# Shaping a minibinder for a lamin tail domain

The target is a lamin tail domain-containing protein from Halobacteriales.

Target sequence: MTNDQERVHPTTLVLDEIHENPADRDAHHLNEEFVAFENDGPLPLAIGGWTVADESGAEYRFPKGTSLEAGERLVLRSGSGTDTDSTLYWSASEPVWANPGDTVVVRDAEGRVRIRESYNE

Starting minibinder sequence: SEEFAKRIMKKVLEYIKKNSHEPNYELVLFFVEQLEQFIKEVVKDPKARAQYELVLKGLKELLEEAKKEHEKEQAEAQ

Computed backbone of the complex, before any changes:
Amino acid sequence: MTNDQERVHPTTLVLDEIHENPADRDAHHLNEEFVAFENDGPLPLAIGGWTVADESGAEYRFPKGTSLEAGERLVLRSGSGTDTDSTLYWSASEPVWANPGDTVVVRDAEGRVRIRESYNE
Amino acid sequence: SEEFAKRIMKKVLEYIKKNSHEPNYELVLFFVEQLEQFIKEVVKDPKARAQYELVLKGLKELLEEAKKEHEKEQAEAQ
Repeated sequence: MTNDQERVHPTTLVLDEIHENPADRDAHHLNEEFVAFENDGPLPLAIGGWTVADESGAEYRFPKGTSLEAGERLVLRSGSGTDTDSTLYWSASEPVWANPGDTVVVRDAEGRVRIRESYNE
Repeated sequence: SEEFAKRIMKKVLEYIKKNSHEPNYELVLFFVEQLEQFIKEVVKDPKARAQYELVLKGLKELLEEAKKEHEKEQAEAQ
């Protein structure tokens, strides 16, 4: 009965840190809101096409070719900017990560859940 | 490049060998899937890419069968 895609499948991508939006929630502060991931395994990760979403269904998709070497950290900021090897930008028009809490769901390119983590519950 | 993909393949095989007495089949399959993705991204020659993909498909099938047998053994032990 349970859809196999909804159970958490093993990966070495881990949620390292989340900073939700400050209470004022204006566009000038969107880049203070971020989630950080780390590859804590021994092998490189290819995460192009994987998605990051909150409970409301707002979705970010990693660009083709996005990868993390073993131990590498990657920050996804909610606002706009120019992507670097270590920082990507969602380009959202409003805050993504809710207070008092939210759930971070990462799915691989086939839709299988790889991370499901809640905060401030 | 192809050399990068070969290094990852070697590491995946070394991981399988090192953990052969109690394998985490889902994690091993995840690593093989990751290697498949890197092959798609870095091996541009379609003939070489197809050869790697065929080998990895065979490896995935063997690992899936081993996983099924392992799960059957675990169920019988309970």

All structures and binding outcomes here are computational estimates, and none has been measured.

## Helices 1 and 2

Problem 1. How does the starting binder fare with K11->E + E41->D, in helices 1 and 2 respectively?

Solution. Predicted binding is improved, and this variant becomes the reference, the best design so far, on which further swaps are made. Binder K11 lay against target L43, whereas E11 only grazes L43 and P44. The shorter D41 keeps a faint touch on target A46. Elsewhere, binder R7 gains a salt bridge to target E69 and binder Y15 settles on target P42 and L43, while binder F4 and Q34 stop packing on target P44 and A46, respectively. The gain may come from this resettling, but neither swap can be credited alone.

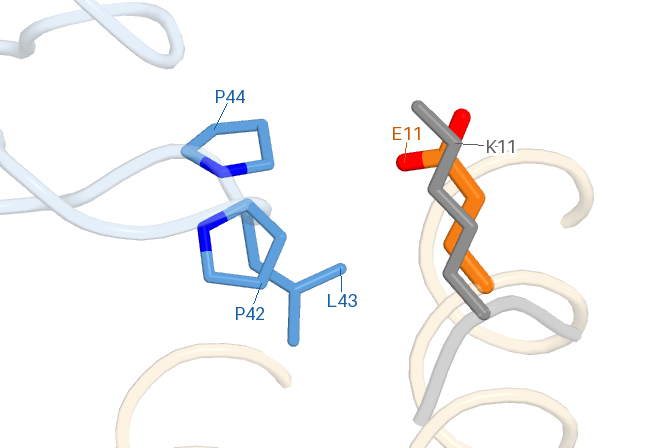
K11->E near target P42, L43 and P44, with the old side chain in gray, the new one in orange and target residues in blue. In every panel, a dashed line is a polar contact in that particular model; only those that persist from model to model count as bonds in the text.

Problem 2. What follows from F31->L in helix 2?

Solution. Computed binding goes down sharply, so the swap is dropped. The binder's F31 ring rested on target T12 and L43, which leucine hardly reaches. The binder shifts and forms other contacts, but loses the salt bridge to target E69. Being hydrophobic is apparently not enough here: the spot seems to need a broad side chain.

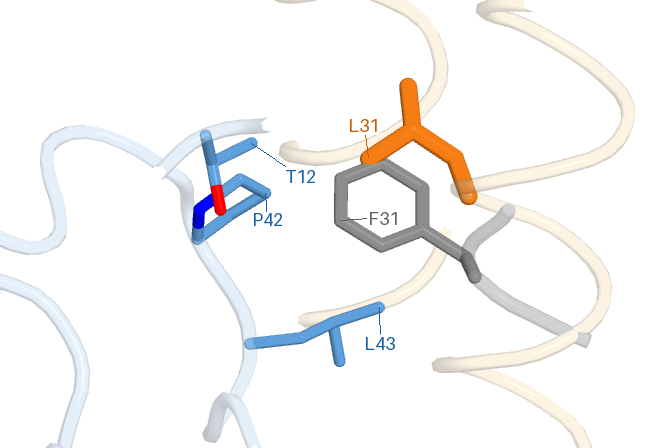
F31->L beside target T12, P42 and L43.

Problem 3. How does Q34->M + F38->I, both in helix 2, compare with the reference?

Solution. It underperforms badly in silico and is set aside. Binder Q34 packed on target L45 and hydrogen-bonded to the backbone of A46. Methionine touches L43 and L45 but cannot replace that bond. Binder F38 covered target P44, L45, A46 and S67, while isoleucine meets only L43, and the pose moves. Either the lost bond or the lost aromatic surface could be responsible.

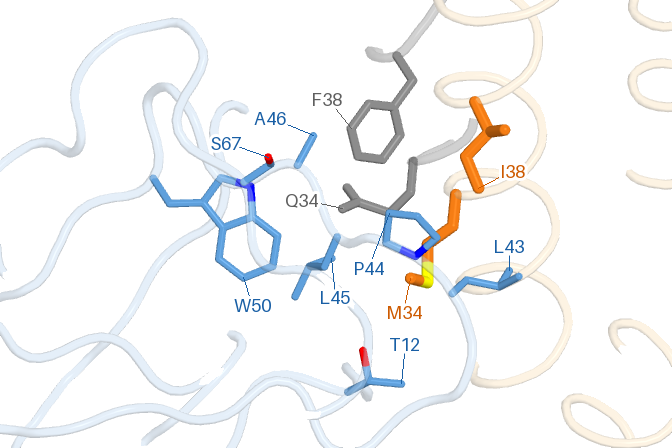
Q34->M + F38->I with target residues including L43, P44, L45, A46 and S67.

Problem 4. What does F4->L + R7->H do near the start of helix 1?

Solution. The pair is predicted to diminish binding greatly, and the reference stands. Binder F4 brushed target E69 and binder R7 formed a salt bridge with it, but neither replacement holds a steady contact. Histidine is shorter than arginine and mostly uncharged, a likely handicap opposite a carboxylate. Binder Y15 also leaves target P42 and L43. The trial cannot separate the two swaps.

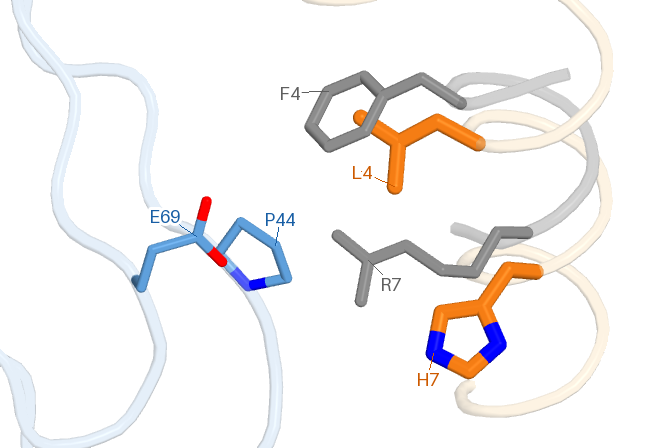
F4->L + R7->H near target P44 and E69.

## The face of helix 2 and its surroundings

Problem 5. How do the adjacent helix 2 swaps E33->S + Q34->K perform?

Solution. They are expected to hurt severely and are discarded. The variant cannot be placed reliably on the target, so only the old contacts offer clues. Binder E33 paired with target R112 and R114, and serine has neither its charge nor its reach. Lysine replaces the amide that bonded to target A46 and adds positive charge, plausibly unwelcome close to those arginines.

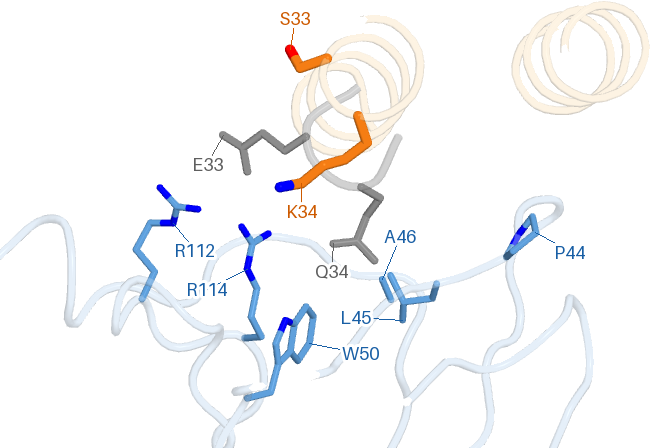
E33->S + Q34->K with target residues including L45, A46, R112 and R114.

Problem 6. What is the effect of S20->P + F30->S, in a binder loop and helix 2?

Solution. Predicted binding is drastically reduced, and neither swap is kept. Again no dependable pose emerges. Binder S20 had no lasting target contact, whereas F30 nestled against target T11, L45, W50 and R114. Trading that ring for a small polar group is the likelier cause, although proline could also distort the loop.

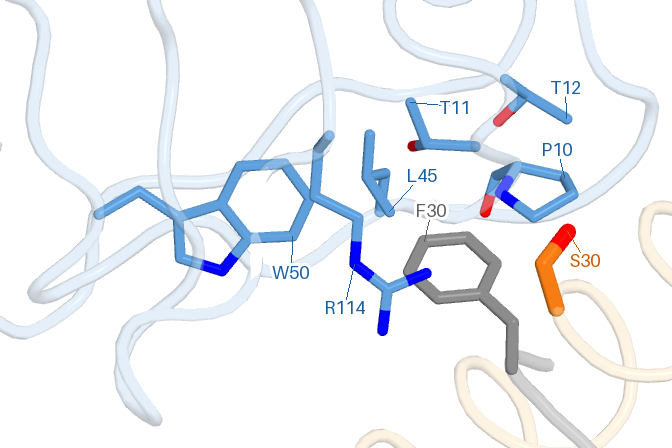
F30->S among target P10, T11, T12, L45, W50 and R114.

Problem 7. Does R7->L + V12->A in helix 1 change the prediction?

Solution. Yes, computed binding goes far down, leaving the reference in place. Leucine at binder position 7 cannot form the salt bridge to target E69. Binder A12 sits against target L43, which valine only skimmed, but binder Y15 loses L43 and binder F38 loses target S67. The closer fit at position 12 does not appear to offset these losses.

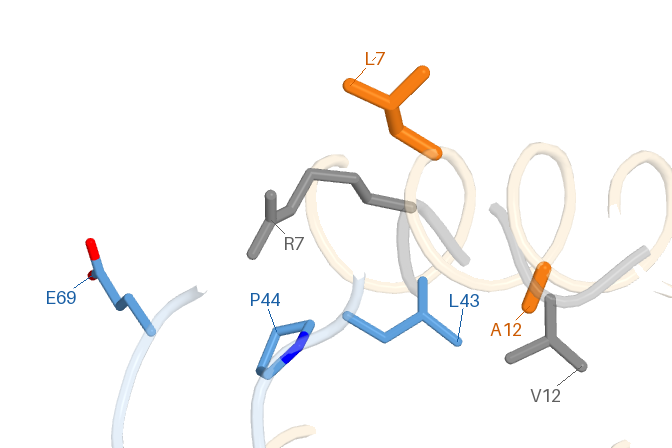
R7->L + V12->A near target L43, P44 and E69.

Problem 8. What happens with L27->K + Q34->E in helix 2?

Solution. The variant underperforms by a wide margin in silico and is not retained. Its position on the target is too uncertain to read new contacts. Binder L27 lightly touched target P10 and T12, which offer lysine no opposite charge. Glutamate resembles binder Q34 in shape but lacks its hydrogen-bond donor, which may matter beside the backbone of target A46. All three replacements of Q34 came with a second swap, so its own importance remains an inference.

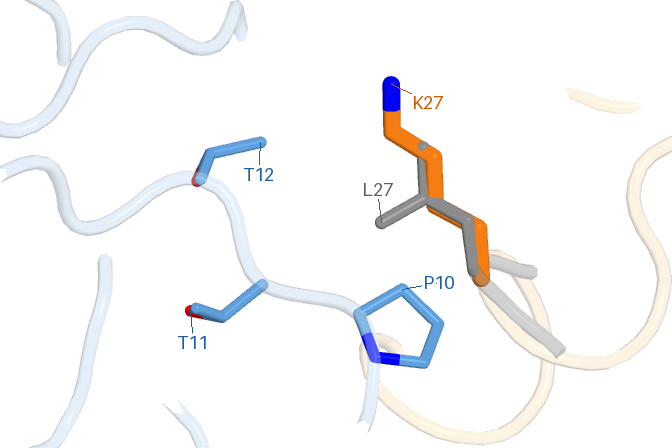
L27->K beside target P10, T11 and T12, with the variant laid onto the earlier design's pose.

## Helix 3 and the binder's framework

Problem 9. How does the binder respond to A48->L + G58->R in helix 3?

Solution. Predicted binding is reduced, so both are left behind. Neither position holds a steady target contact before or after, and the contacts do not explain the result. Larger side chains might disturb how the binder's own helices fit together.

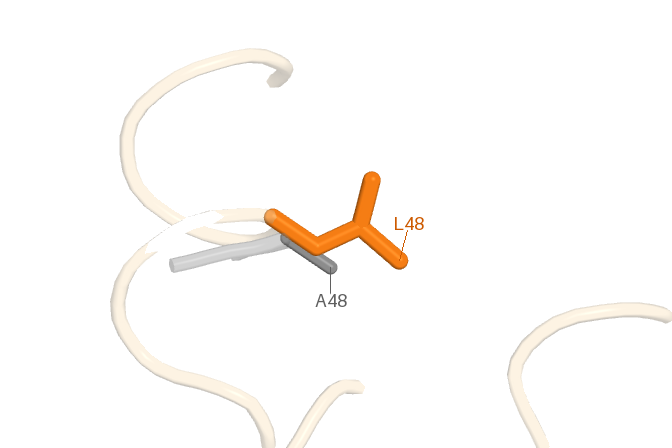
A48->L, with no target residue close enough to be drawn.

Problem 10. What comes of L13->I in helix 1?

Solution. This swap is expected to hurt considerably and is rejected. Neither side chain engages the target, yet binder R7 loses target E69 and binder Y15 loses target P42 and L43, while binder F4 regains target P44. Isoleucine branches close to the backbone and suits helices less well than leucine, so it may alter how helix 1 sits.

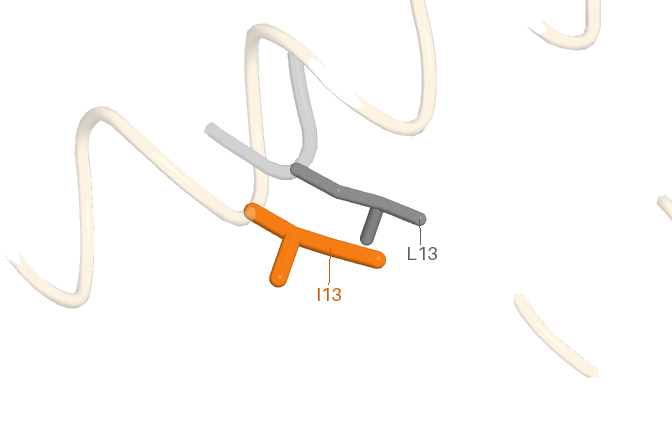
L13->I, with no target residue near enough to show.

Problem 11. Where does K47->R in helix 3 leave the design?

Solution. Predicted binding is essentially unchanged, and the reference keeps K47. Both side chains are long and positive, and neither makes a lasting target contact, which probably explains the tolerance.

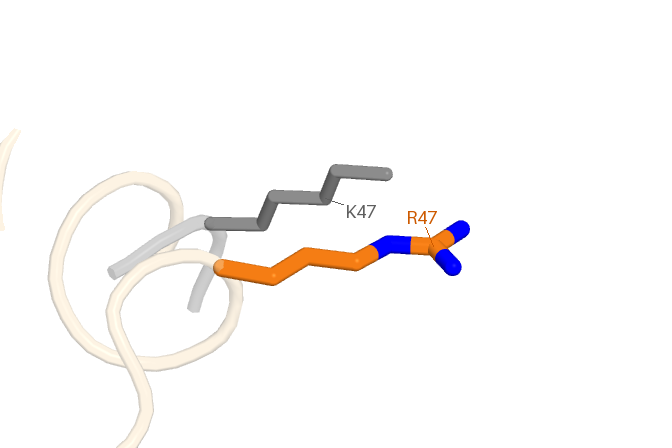
K47->R, with no target residue within drawing range.

## The edges of the interface

Problem 12. What does the charge reversal R7->E do in helix 1?

Solution. Computed binding goes down, and the binder keeps its arginine. The salt bridge to target E69 disappears, as expected when both residues are acidic, and glutamate finds no other partner. Binder Q34 regains packing on target A46, while binder Y15 leaves target L43. As a single swap, this shows that position 7 matters to the prediction for this reference.

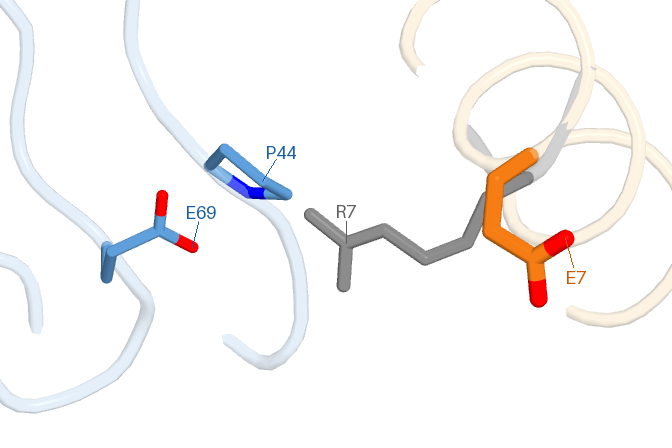
R7->E near target P44 and E69.

Problem 13. How does R7->K + E26->N, in helices 1 and 2, fare?

Solution. Predicted binding is much reduced, and the pair is dropped. Despite its positive charge, binder K7 does not hold target E69, perhaps for want of arginine's reach and forked tip. Binder E26 formed a salt bridge with the target's own R7. Neutral N26 loses it, though it still lies against target P10. With both ion pairs gone, their shares of the loss are unknown.

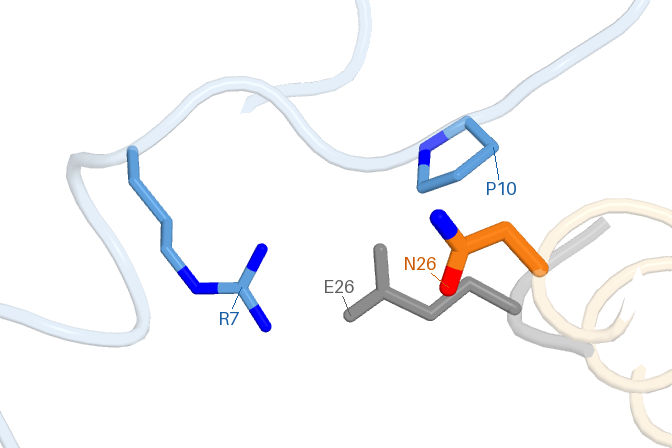
E26->N beside target R7 and P10.

Problem 14. What is the outcome of F4->Y in helix 1?

Solution. The variant performs about as well as the reference in silico and is not adopted. Binder F4 only grazed target E69, and tyrosine's added hydroxyl forms a hydrogen bond to it. Such a bond at the rim probably earns little, since water can satisfy both partners.

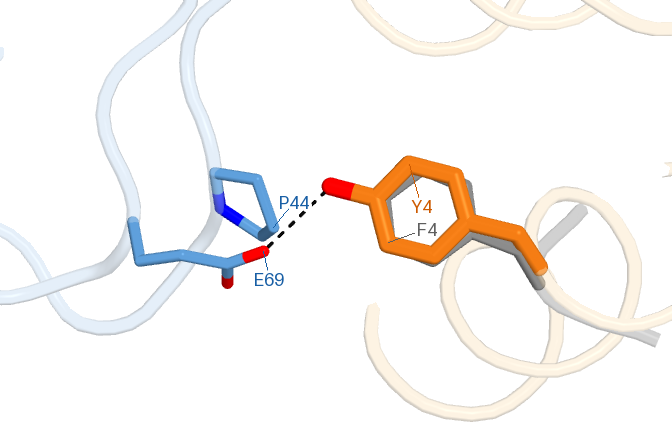
F4->Y near target P44 and E69.

Problem 15. How does D41->H in helix 2 affect the design?

Solution. It is predicted to diminish binding strongly, so D41 stays. Binder D41 had only a faint contact with target A46, and histidine has no steady one. The larger changes lie elsewhere: binder R7 loses target E69, binder Y15 loses target P42 and L43, and binder K67 comes close to the like-charged target R7. A small acid at position 41 may help set the binder's orientation, though its direct contacts do not show how.

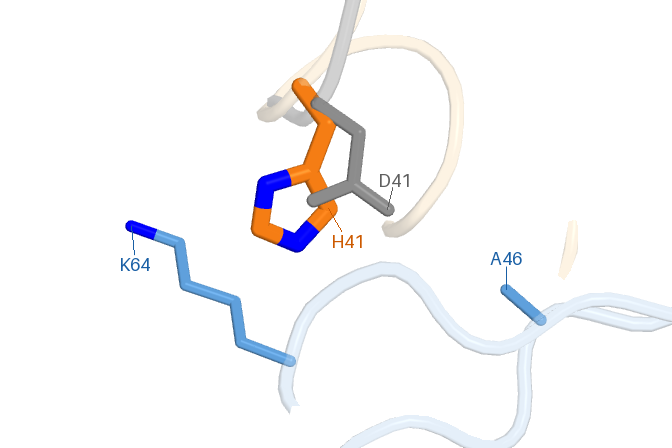
D41->H near target A46 and K64.

Problem 16. What results from R7->Y + Y15->M, both in helix 1?

Solution. Computed binding goes down steeply, and the reference is retained. Binder Y7 leans on target L43 in place of arginine's salt bridge to E69. Binder M15 fails to keep tyrosine's hold on target P42 and L43. A flat ring stacks well on proline and a flexible methionine may not substitute, but either swap could account for the decline.

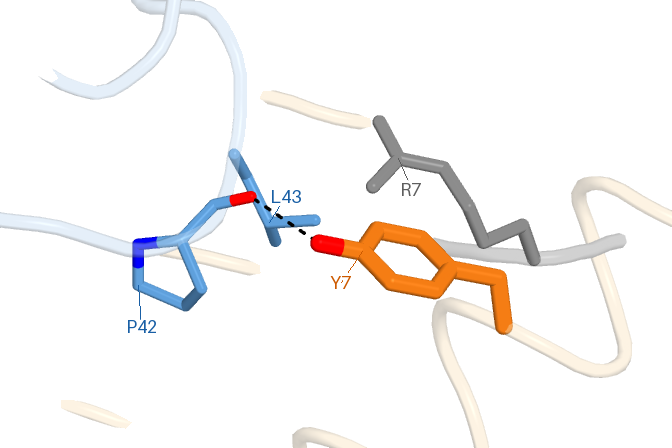
R7->Y near target P42 and L43, with the old binder laid onto the new pose.

Problem 17. What does E22->I do in the loop between helices 1 and 2?

Solution. It is predicted to boost binding, and the variant becomes the new reference. Binder E22 had no stable partner, whereas isoleucine packs on target P10, whose nonpolar ring suits a hydrophobic neighbor. Helix 1 also resettles: binder I8 moves from target P44 to L43, binder V12 meets P42 and L43, and binder Y15 leaves L43. The salt bridge from binder R7 to target E69 is lost, so it appears dispensable given this new packing.

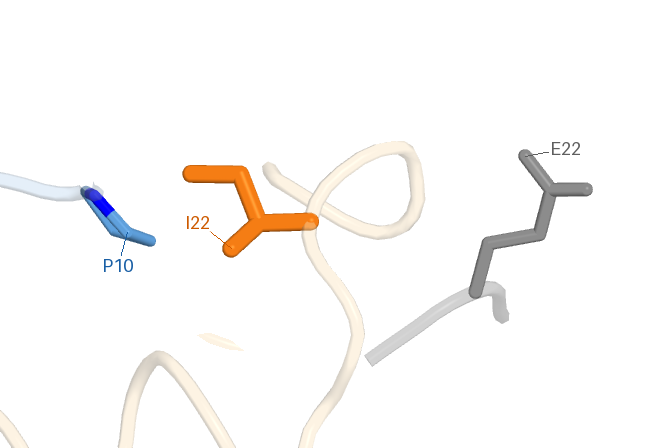
E22->I beside target P10, with the old binder laid onto the new pose.

Problem 18. How does E11->I in helix 1 compare with this reference?

Solution. It is expected to hurt greatly, and E11 is kept. No trustworthy pose is found, and the slight contact of binder E11 with target P42 does not explain so large an effect. Lysine and glutamate both allowed a defined pose, so this position may prefer a polar, helix-friendly side chain to a branched hydrophobic one.

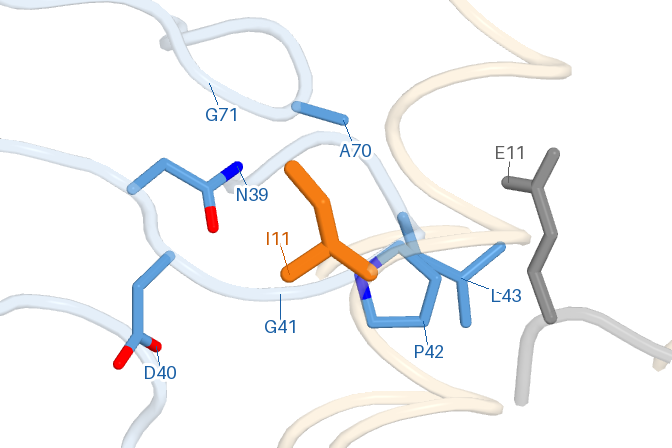
E11->I near target residues including D40, G41, P42 and L43, with the variant laid onto the earlier design's pose.

## What the target wants from a binder

The best design comes from trial 17 and carries K11->E + E22->I + E41->D. It far outperforms the starting binder in silico, and its interface is predicted with confidence.

Final sequence: SEEFAKRIMKEVLEYIKKNSHIPNYELVLFFVEQLEQFIKDVVKDPKARAQYELVLKGLKELLEEAKKEHEKEQAEAQ

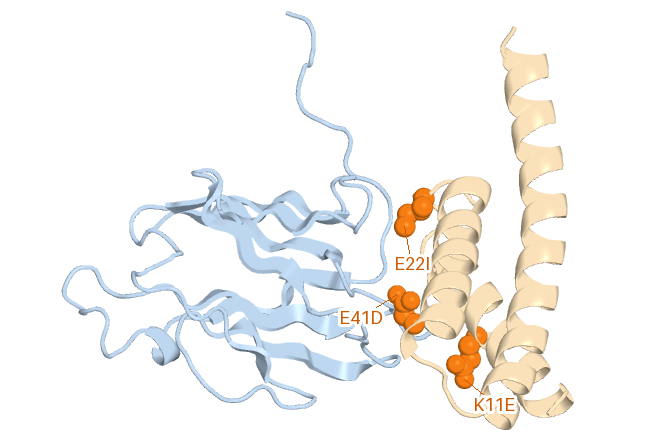
The whole final complex, with the target in pale blue, the binder in pale orange and side chains that differ from the start as orange spheres.

The predictions favor a broad aromatic face on helix 2. Binder F30 covers target P10 to T12, L45, W50 and R114, binder F31 covers target T12, P42 and L43, and binder F38 rests on target P44 and S67. Only F31 was tested alone, and even leucine fell well short there.

Around this face, they favor nonpolar cover for the target's exposed loops: binder I22 on target P10, and binder I8 and V12 on target L43. Binder Y15 lies over target D40 to P42 and hydrogen-bonds to D40. Helix 3 adds Y52 on target P44 and L59 on target L43, though neither was varied.

The favored polar contacts are the binder acids E26 and E33, facing target R7 and R112, and the amide of binder Q34, bonded to the backbone of target A46. Support for each comes from paired swaps. Every variant replacing binder R7 fared worse in the predictions, although the final design does without its salt bridge.

The predictions argue against shrinking the aromatic side chains, neutralizing those acids, or assuming that positions with little target contact are free to change. They favor keeping binder E11, L13 and D41, where single swaps proved costly.